Researcher: The target is a helix-turn-helix protein from an unclassified Comamonas, possibly just one domain of it: MQEKVAEKAAPTEKKTVGTPDRARIKRLVDAAAGKCHGGFRQLADVMEVHPQLISNWRNGLKTPSPEAQADLAQIAGQNALVAGLMAMIEKTDGNRKKRLQSAYRDWSAKAAANLEKMTSV

The starting binder is a nanobody: QVQLVESGGGSVQAGGSLRLSCAASGQTNSAIAMGWFRQAPGKEREGVAALAPFIGVTYYADSVKGRFTVSLDNAKNTVYLQMNSLKPEDTALYYCAASDEFSIILTDPKSYNYWGQGTQVTVSA

Predicted starting complex, target first:
Amino acid sequence: MQEKVAEKAAPTEKKTVGTPDRARIKRLVDAAAGKCHGGFRQLADVMEVHPQLISNWRNGLKTPSPEAQADLAQIAGQNALVAGLMAMIEKTDGNRKKRLQSAYRDWSAKAAANLEKMTSV
Amino acid sequence: QVQLVESGGGSVQAGGSLRLSCAASGQTNSAIAMGWFRQAPGKEREGVAALAPFIGVTYYADSVKGRFTVSLDNAKNTVYLQMNSLKPEDTALYYCAASDEFSIILTDPKSYNYWGQGTQVTVSA
Repeated sequence: MQEKVAEKAAPTEKKTVGTPDRARIKRLVDAAAGKCHGGFRQLADVMEVHPQLISNWRNGLKTPSPEAQADLAQIAGQNALVAGLMAMIEKTDGNRKKRLQSAYRDWSAKAAANLEKMTSV
Repeated sequence: QVQLVESGGGSVQAGGSLRLSCAASGQTNSAIAMGWFRQAPGKEREGVAALAPFIGVTYYADSVKGRFTVSLDNAKNTVYLQMNSLKPEDTALYYCAASDEFSIILTDPKSYNYWGQGTQVTVSA
């Protein structure tokens, strides 16, 4: 059991209502479903998963993989690559987490400059 | 719905210190990132310091590294910006911002969907 900083993250703990992880995932699923005319049913069809899995994600009974979070973000009209990287960072630990945190920080600092350079045509 | 209220701005001489506070209220447990931006006259709003606690990342602009510290008090839902060794070029209107988006570029104001009204920091030579 470790610590904790501003709140946690060990291999184990599932939090109850109010945990940032659960609230974020529920909002992500709801945002993706909101882009589907048929709501959660159409979202499940689009993602090729059983509707019960969507419900389990919303209720915190299961956590979507980083790939599924990226897919949900794309459906919600947000950046799948950034969302996927943030989900991977959240899930990893140790030196891998530190390297991915550094990559995200460095990329964020340079994003506008790189985009401007790429669009100078 | 997140509301942000800044405090702690003011005037100081170069070399002085100030501590800005940003109290968040409402549905604060959905906030993914929080940070400080500033805008000097005639310039665009720029990121100063930000954090994304759920991934353990803190960002500082190069111009403030080593002088400014951003921190979060989860119990009070308050983010702080401790500003030491202030310089005249730090003079600006400082804004607190928060995001509940699922993909966030910490340095990009467009990633933040909740903003305070700003607090003025003036550093005289």

Where does it sit?

Modeller: On a mostly helical surface. Both chains are numbered sequentially, without antibody numbering. The binder's CDR1 lies by target R24 and R27. CDR2 covers target M86, I89 and E90 and reaches the helix carrying Q101, Y104 and R105. CDR3 runs from target R27, past the Q78–N79 loop, to W107 and S108. Every structure and binding outcome here comes from computation, not experiment.

Researcher: The first step makes F102E and S103N in CDR3. What happens?

Modeller: Predicted binding is much weaker, so the starting design remains the baseline. Binder F102 originally rests against target R27, L28, A31 and Q78, while S103 hydrogen-bonds to Q78 and N79. The edited binder cannot be placed reliably, so its contacts are unknown. A charge may be unwelcome in that partly greasy spot, but either edit could be responsible.

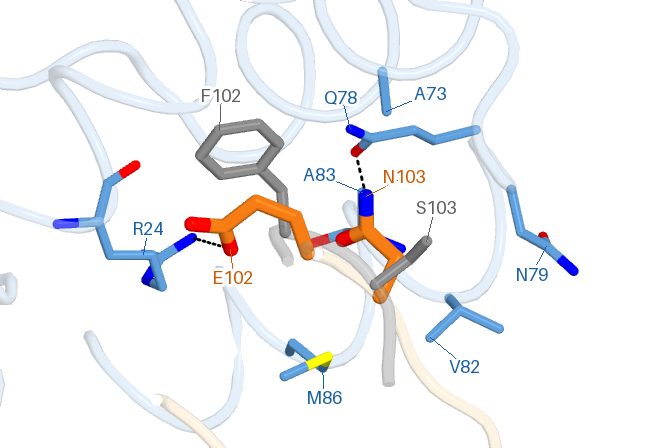
F102E and S103N near target Q78, N79, V82 and M86, with old side chains gray, new ones orange and target residues blue. Dashes in these pictures mark polar contacts in a single prediction; the text goes by what most predictions agree on, which may be fewer bonds.

Researcher: What about D100Y with F102Y?

Modeller: The pair strengthens predicted binding and becomes the baseline. Binder D100 has a backbone hydrogen bond to target R27; Y100 lays its side chain against that arginine. As the binder repositions, Y102 reaches target V82, A83 and M86, hydrogen-bonds to R24 and pairs its backbone with N79, though binder E101 and S103 lose hydrogen bonds to Q78. Tyrosine plausibly suits a hydrophobic patch with a polar rim, but the edits share the credit.

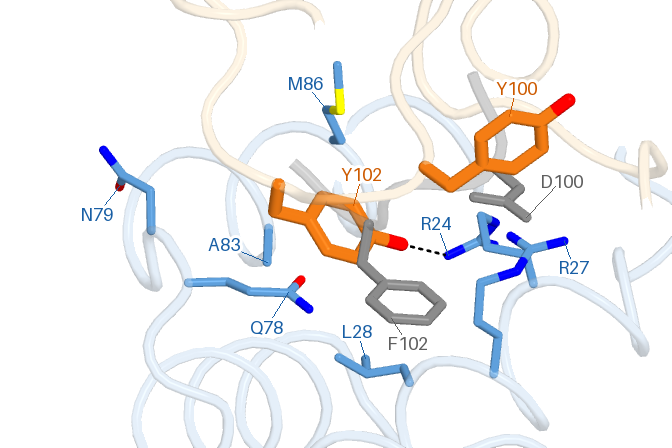
F102Y and D100Y with target R24, R27, L28, N79 and M86.

Researcher: And A52F, in CDR2?

Modeller: Predicted binding weakens, and the edit is dropped. Binder A52 only grazes target M86, whereas phenylalanine presses against M86 and Y104. However, the binder moves and its Y102 loses packing against target R24. The extra bulk may disturb the fit nearby.

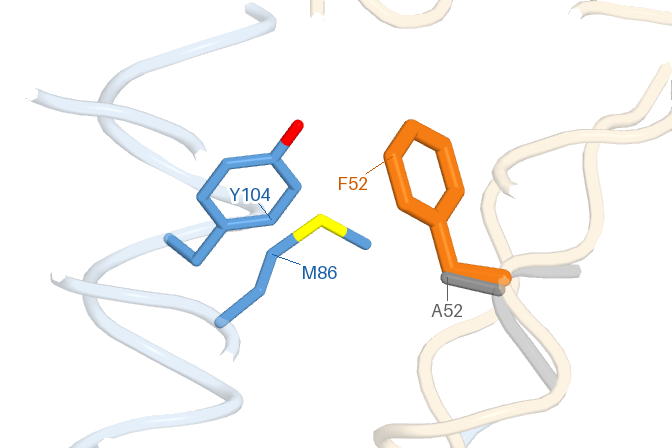
A52F beside target M86 and Y104.

Researcher: Next come G56E in CDR2 and I105T in CDR3.

Modeller: Together they give stronger predicted binding, and both are kept. Binder I105 lies along target W107, S108, A111 and A112. Threonine stays by S108 and A112, adding hydrogen bonds to the side chain and backbone of S108. Binder E56 lacks glycine's backbone bond to target Q101 and merely brushes K15, K97 and Q101. A small polar residue seems apt beside the serine, but the binder also shifts, and this step cannot separate the edits.

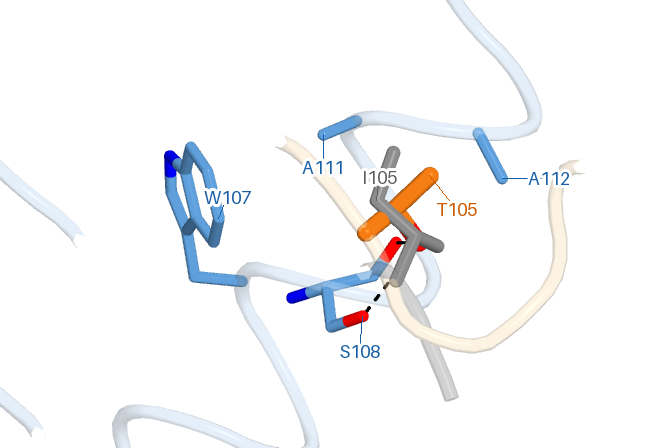
I105T with target W107, S108, A111 and A112.

Researcher: How does Y100R fare?

Modeller: It makes predicted binding weaker, so tyrosine stays. Both side chains lie against target R27, but arginine brings positive charge close to positive charge. Repulsion is the likely cost.

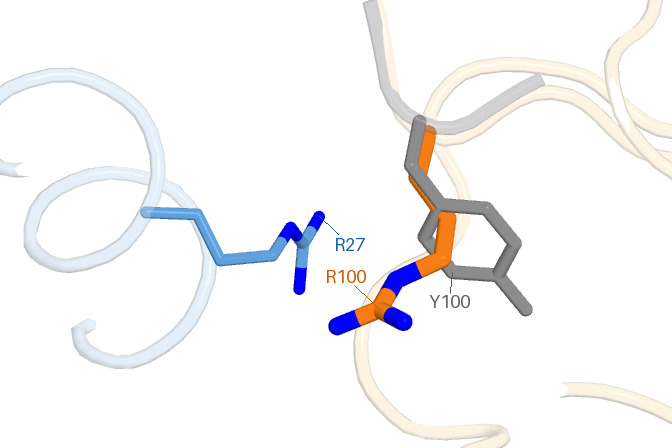
Y100R next to target R27.

Researcher: What do V57M and E101Q do together?

Modeller: Predicted binding is weaker, and neither is kept. Binder residue 57 still touches target Q101, Y104 and R105, and residue 101 still touches Q78. Yet the binder shifts, losing hydrogen bonds from its S30 to target R27 and from its T105 and L106 to target S108. The local contacts don't reveal which edit causes this.

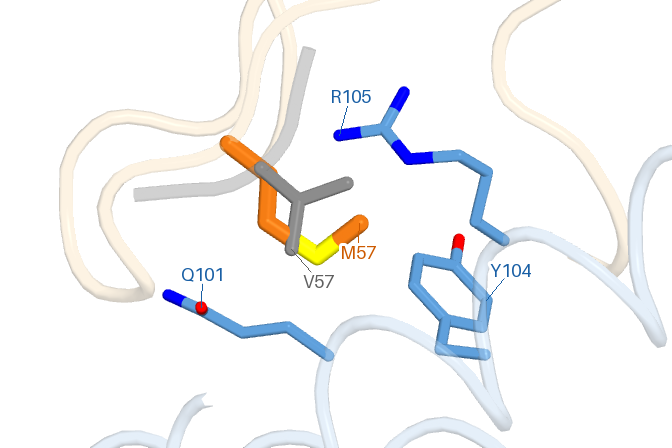
V57M with target Q101, Y104 and R105.

Researcher: And D108A, further along CDR3?

Modeller: Predicted binding is essentially unchanged, so the baseline stands. Aspartate and alanine alike only skim target L115, which suggests this side chain contributes little.

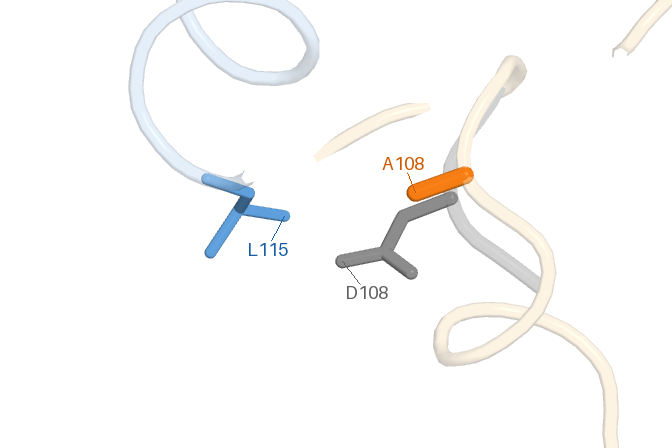
D108A near target L115.

Researcher: What does I104G do?

Modeller: It yields stronger predicted binding and joins the baseline. In the preceding baseline, binder I104 rests against target W107 and L115. Glycine gives up that packing and forms a backbone hydrogen bond to target Y104. Binder S103 and E56 gain backbone bonds to target N79 and Q101, respectively, and binder T105 meets target W107 while losing its hydrogen bonds to S108. Removing the side chain may give the loop room or flexibility to settle against the target.

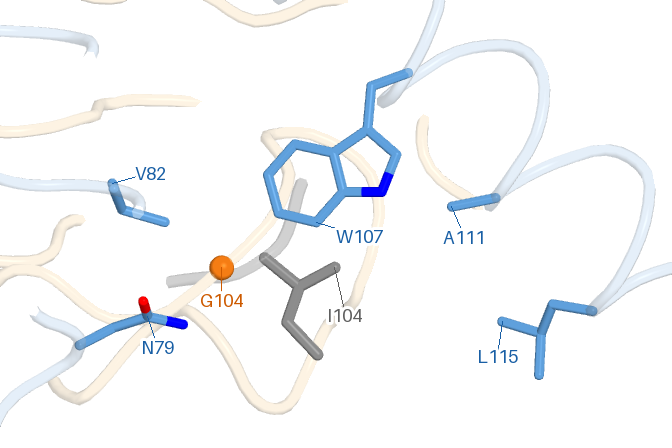
I104G with target N79, V82, W107, A111 and L115.

Researcher: Now E56D with Y102F, both conservative edits.

Modeller: Predicted binding comes out weaker, and both are discarded. Binder D56 loses the backbone bond to target Q101. F102 keeps its backbone bonds and most hydrophobic neighbours, but without a hydroxyl it cannot hydrogen-bond to target R24. Either loss could matter.

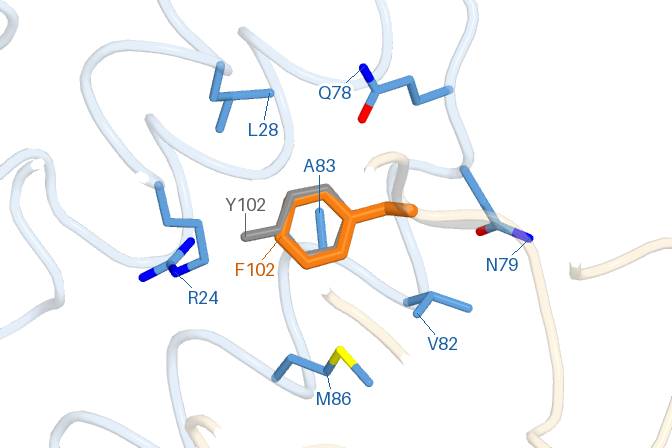
Y102F among target R24, L28, Q78, V82, A83 and M86.

Researcher: What about F54V and Y59M in CDR2?

Modeller: They weaken predicted binding, leaving the baseline as it is. Binder F54 spans target R24, M86 and E90, but valine falls short of M86. M59 adds target R105 and S108 to tyrosine's contact with A109, while binder G104 loses its bond to target Y104. Uncovering M86 is a plausible cost, though it isn't isolated.

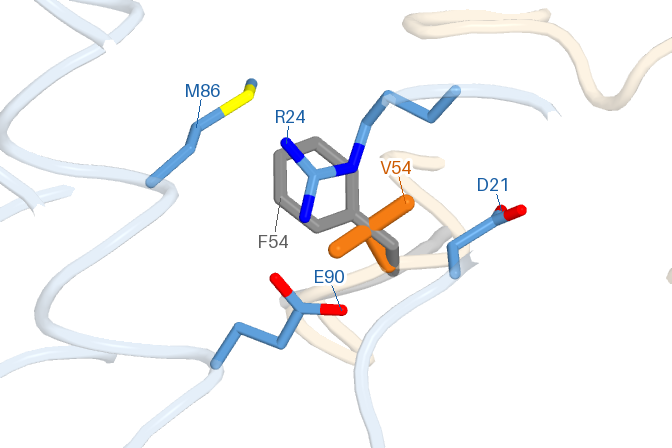
F54V with target D21, R24, M86 and E90.

Researcher: And E101L with G104T?

Modeller: Predicted binding is far weaker, so neither carries forward. Binder E101 leans on target Q78, which leucine hardly reaches. T104 loses glycine's backbone bond to target Y104, and binder S30 and Y100 lose theirs to target R27. A branched side chain may crowd the loop, although the leucine could also contribute.

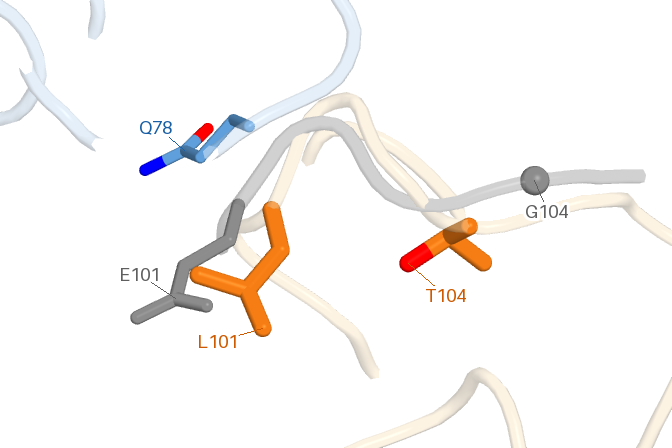
G104T and E101L with target Q78, the old binder overlaid on the new pose.

Researcher: What follows from N29Y, in CDR1, plus S103A?

Modeller: Predicted binding stays about level, and the baseline holds. Binder N29 is just within reach of target A23, while tyrosine lies against A23 and R27 with no evident net benefit. A103 preserves serine's backbone bond to target N79, so the hydroxyl looks dispensable, unless the edits offset each other.

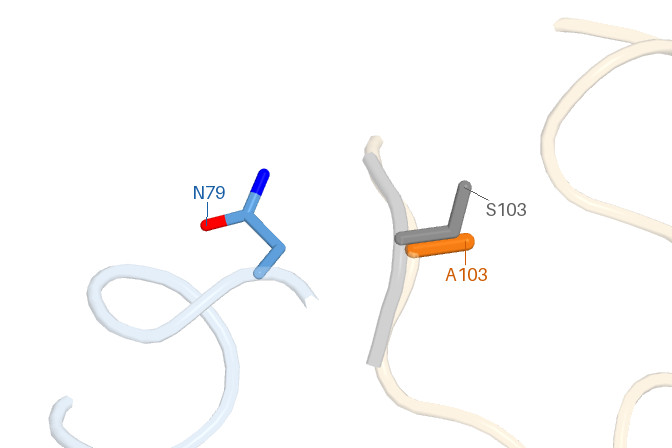
S103A beside target N79.

Researcher: How about G104D?

Modeller: Weaker predicted binding results, and glycine stays. Aspartate hydrogen-bonds to target N79, but the backbone bond to target Y104 goes, as do those from binder S103 to N79 and binder Y100 to R27. The new bond apparently cannot repay the disruption to the loop.

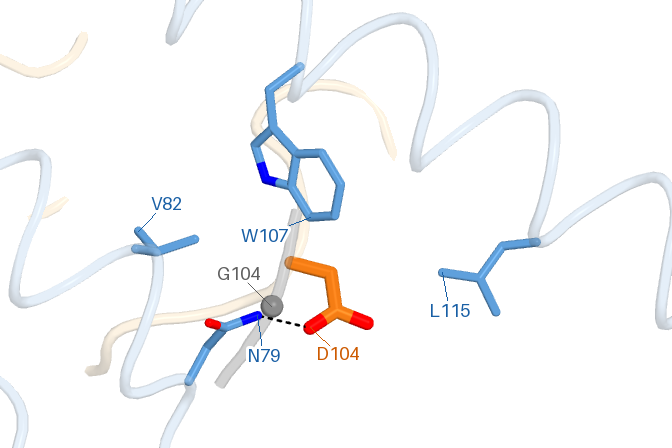
G104D with target N79, V82, W107 and L115.

Researcher: And I32V in CDR1, together with G104H?

Modeller: Predicted binding is much weaker, and both are dropped. Binder I32 touches target R24 and M86; valine retains only M86. Histidine, like aspartate, trades the bond to target Y104 for one to N79, and binder T107 loses packing against target S108 and A112. This fits a preference for glycine, but the valine may share the blame.

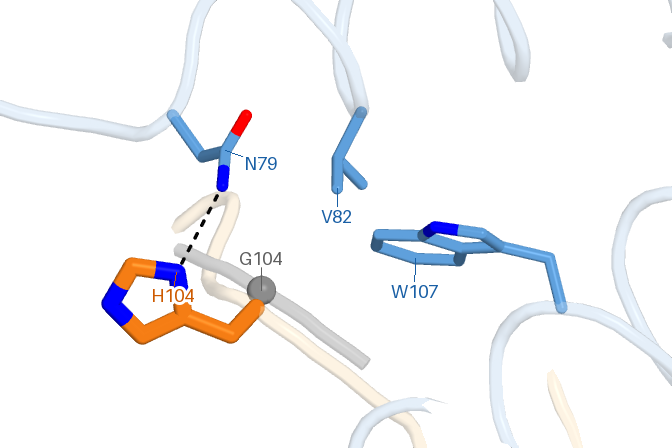
G104H with target N79, V82 and W107.

Researcher: What if T105I restores the original residue?

Modeller: Predicted binding gets weaker, so threonine remains. Binder T105 touches target W107, S108 and A111, whereas isoleucine sits over A111 and A112. Binder T107 also loses its hydrogen bond and packing at target S108. Since T105 no longer hydrogen-bonds to S108 in this baseline, its advantage may lie in its smaller size.

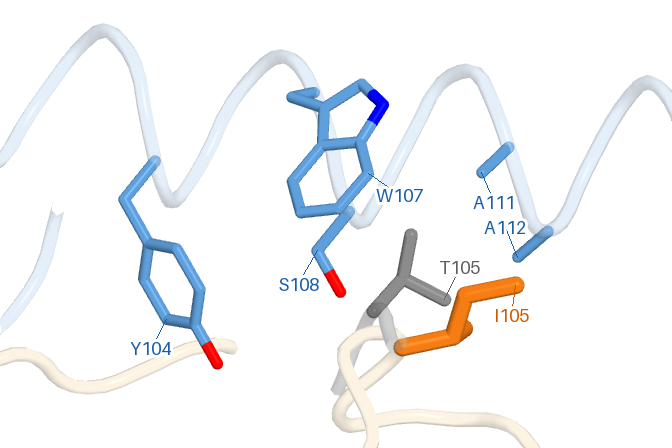
T105I with target Y104, W107, S108, A111 and A112.

Researcher: And Y102R?

Modeller: Predicted binding is far weaker, and the edit is rejected. Binder Y102 nestles among target L28, V82, A83 and M86, with hydrogen bonds to R24, Q78 and N79. Arginine makes only glancing contact with Q78. A positive charge probably suits neither the hydrophobic patch nor the neighbouring R24.

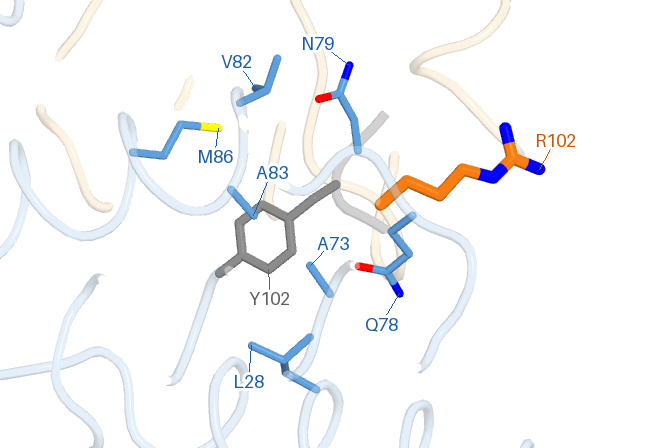
Y102R with target L28, Q78, N79, V82, A83 and M86.

Researcher: Which design is best overall?

Modeller: The one carrying G56E, D100Y, F102Y, I104G and I105T. Its predicted binding is much stronger than the starting design's, and its interface is modelled with confidence. Its sequence is: QVQLVESGGGSVQAGGSLRLSCAASGQTNSAIAMGWFRQAPGKEREGVAALAPFIEVTYYADSVKGRFTVSLDNAKNTVYLQMNSLKPEDTALYYCAASYEYSGTLTDPKSYNYWGQGTQVTVSA

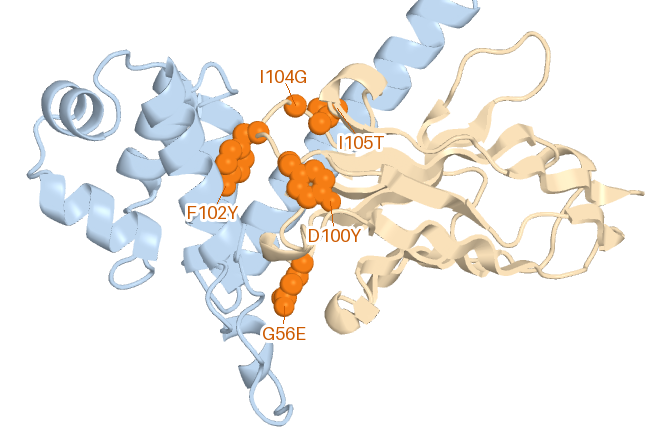
The final complex, with the target pale blue, the binder pale orange and side chains that differ from the start as orange spheres.

Researcher: So what does this target want from a binder?

Modeller: The predictions favor an aromatic residue at binder 102, preferably tyrosine, covering target L28, V82, A83 and M86 and hydrogen-bonding to R24. They favor glycine at binder 104 and threonine over isoleucine at 105, apparently letting CDR3 lie close to the target's Y104–A112 stretch. At binder 100, tyrosine against target R27 is preferred to arginine. Hydrophobic binder I32, F54 and I55 surround target M86, and E56 and T58 make backbone bonds to Q101 and R105, though none is tested alone. Binder 108 looks tolerant, as perhaps do 29 and 103.

The predictions argue against positive charge at binder 100, either charge at 102, bulk at 52 and the side chains tried at 104. An added contact seems worthwhile only if the surrounding fit survives.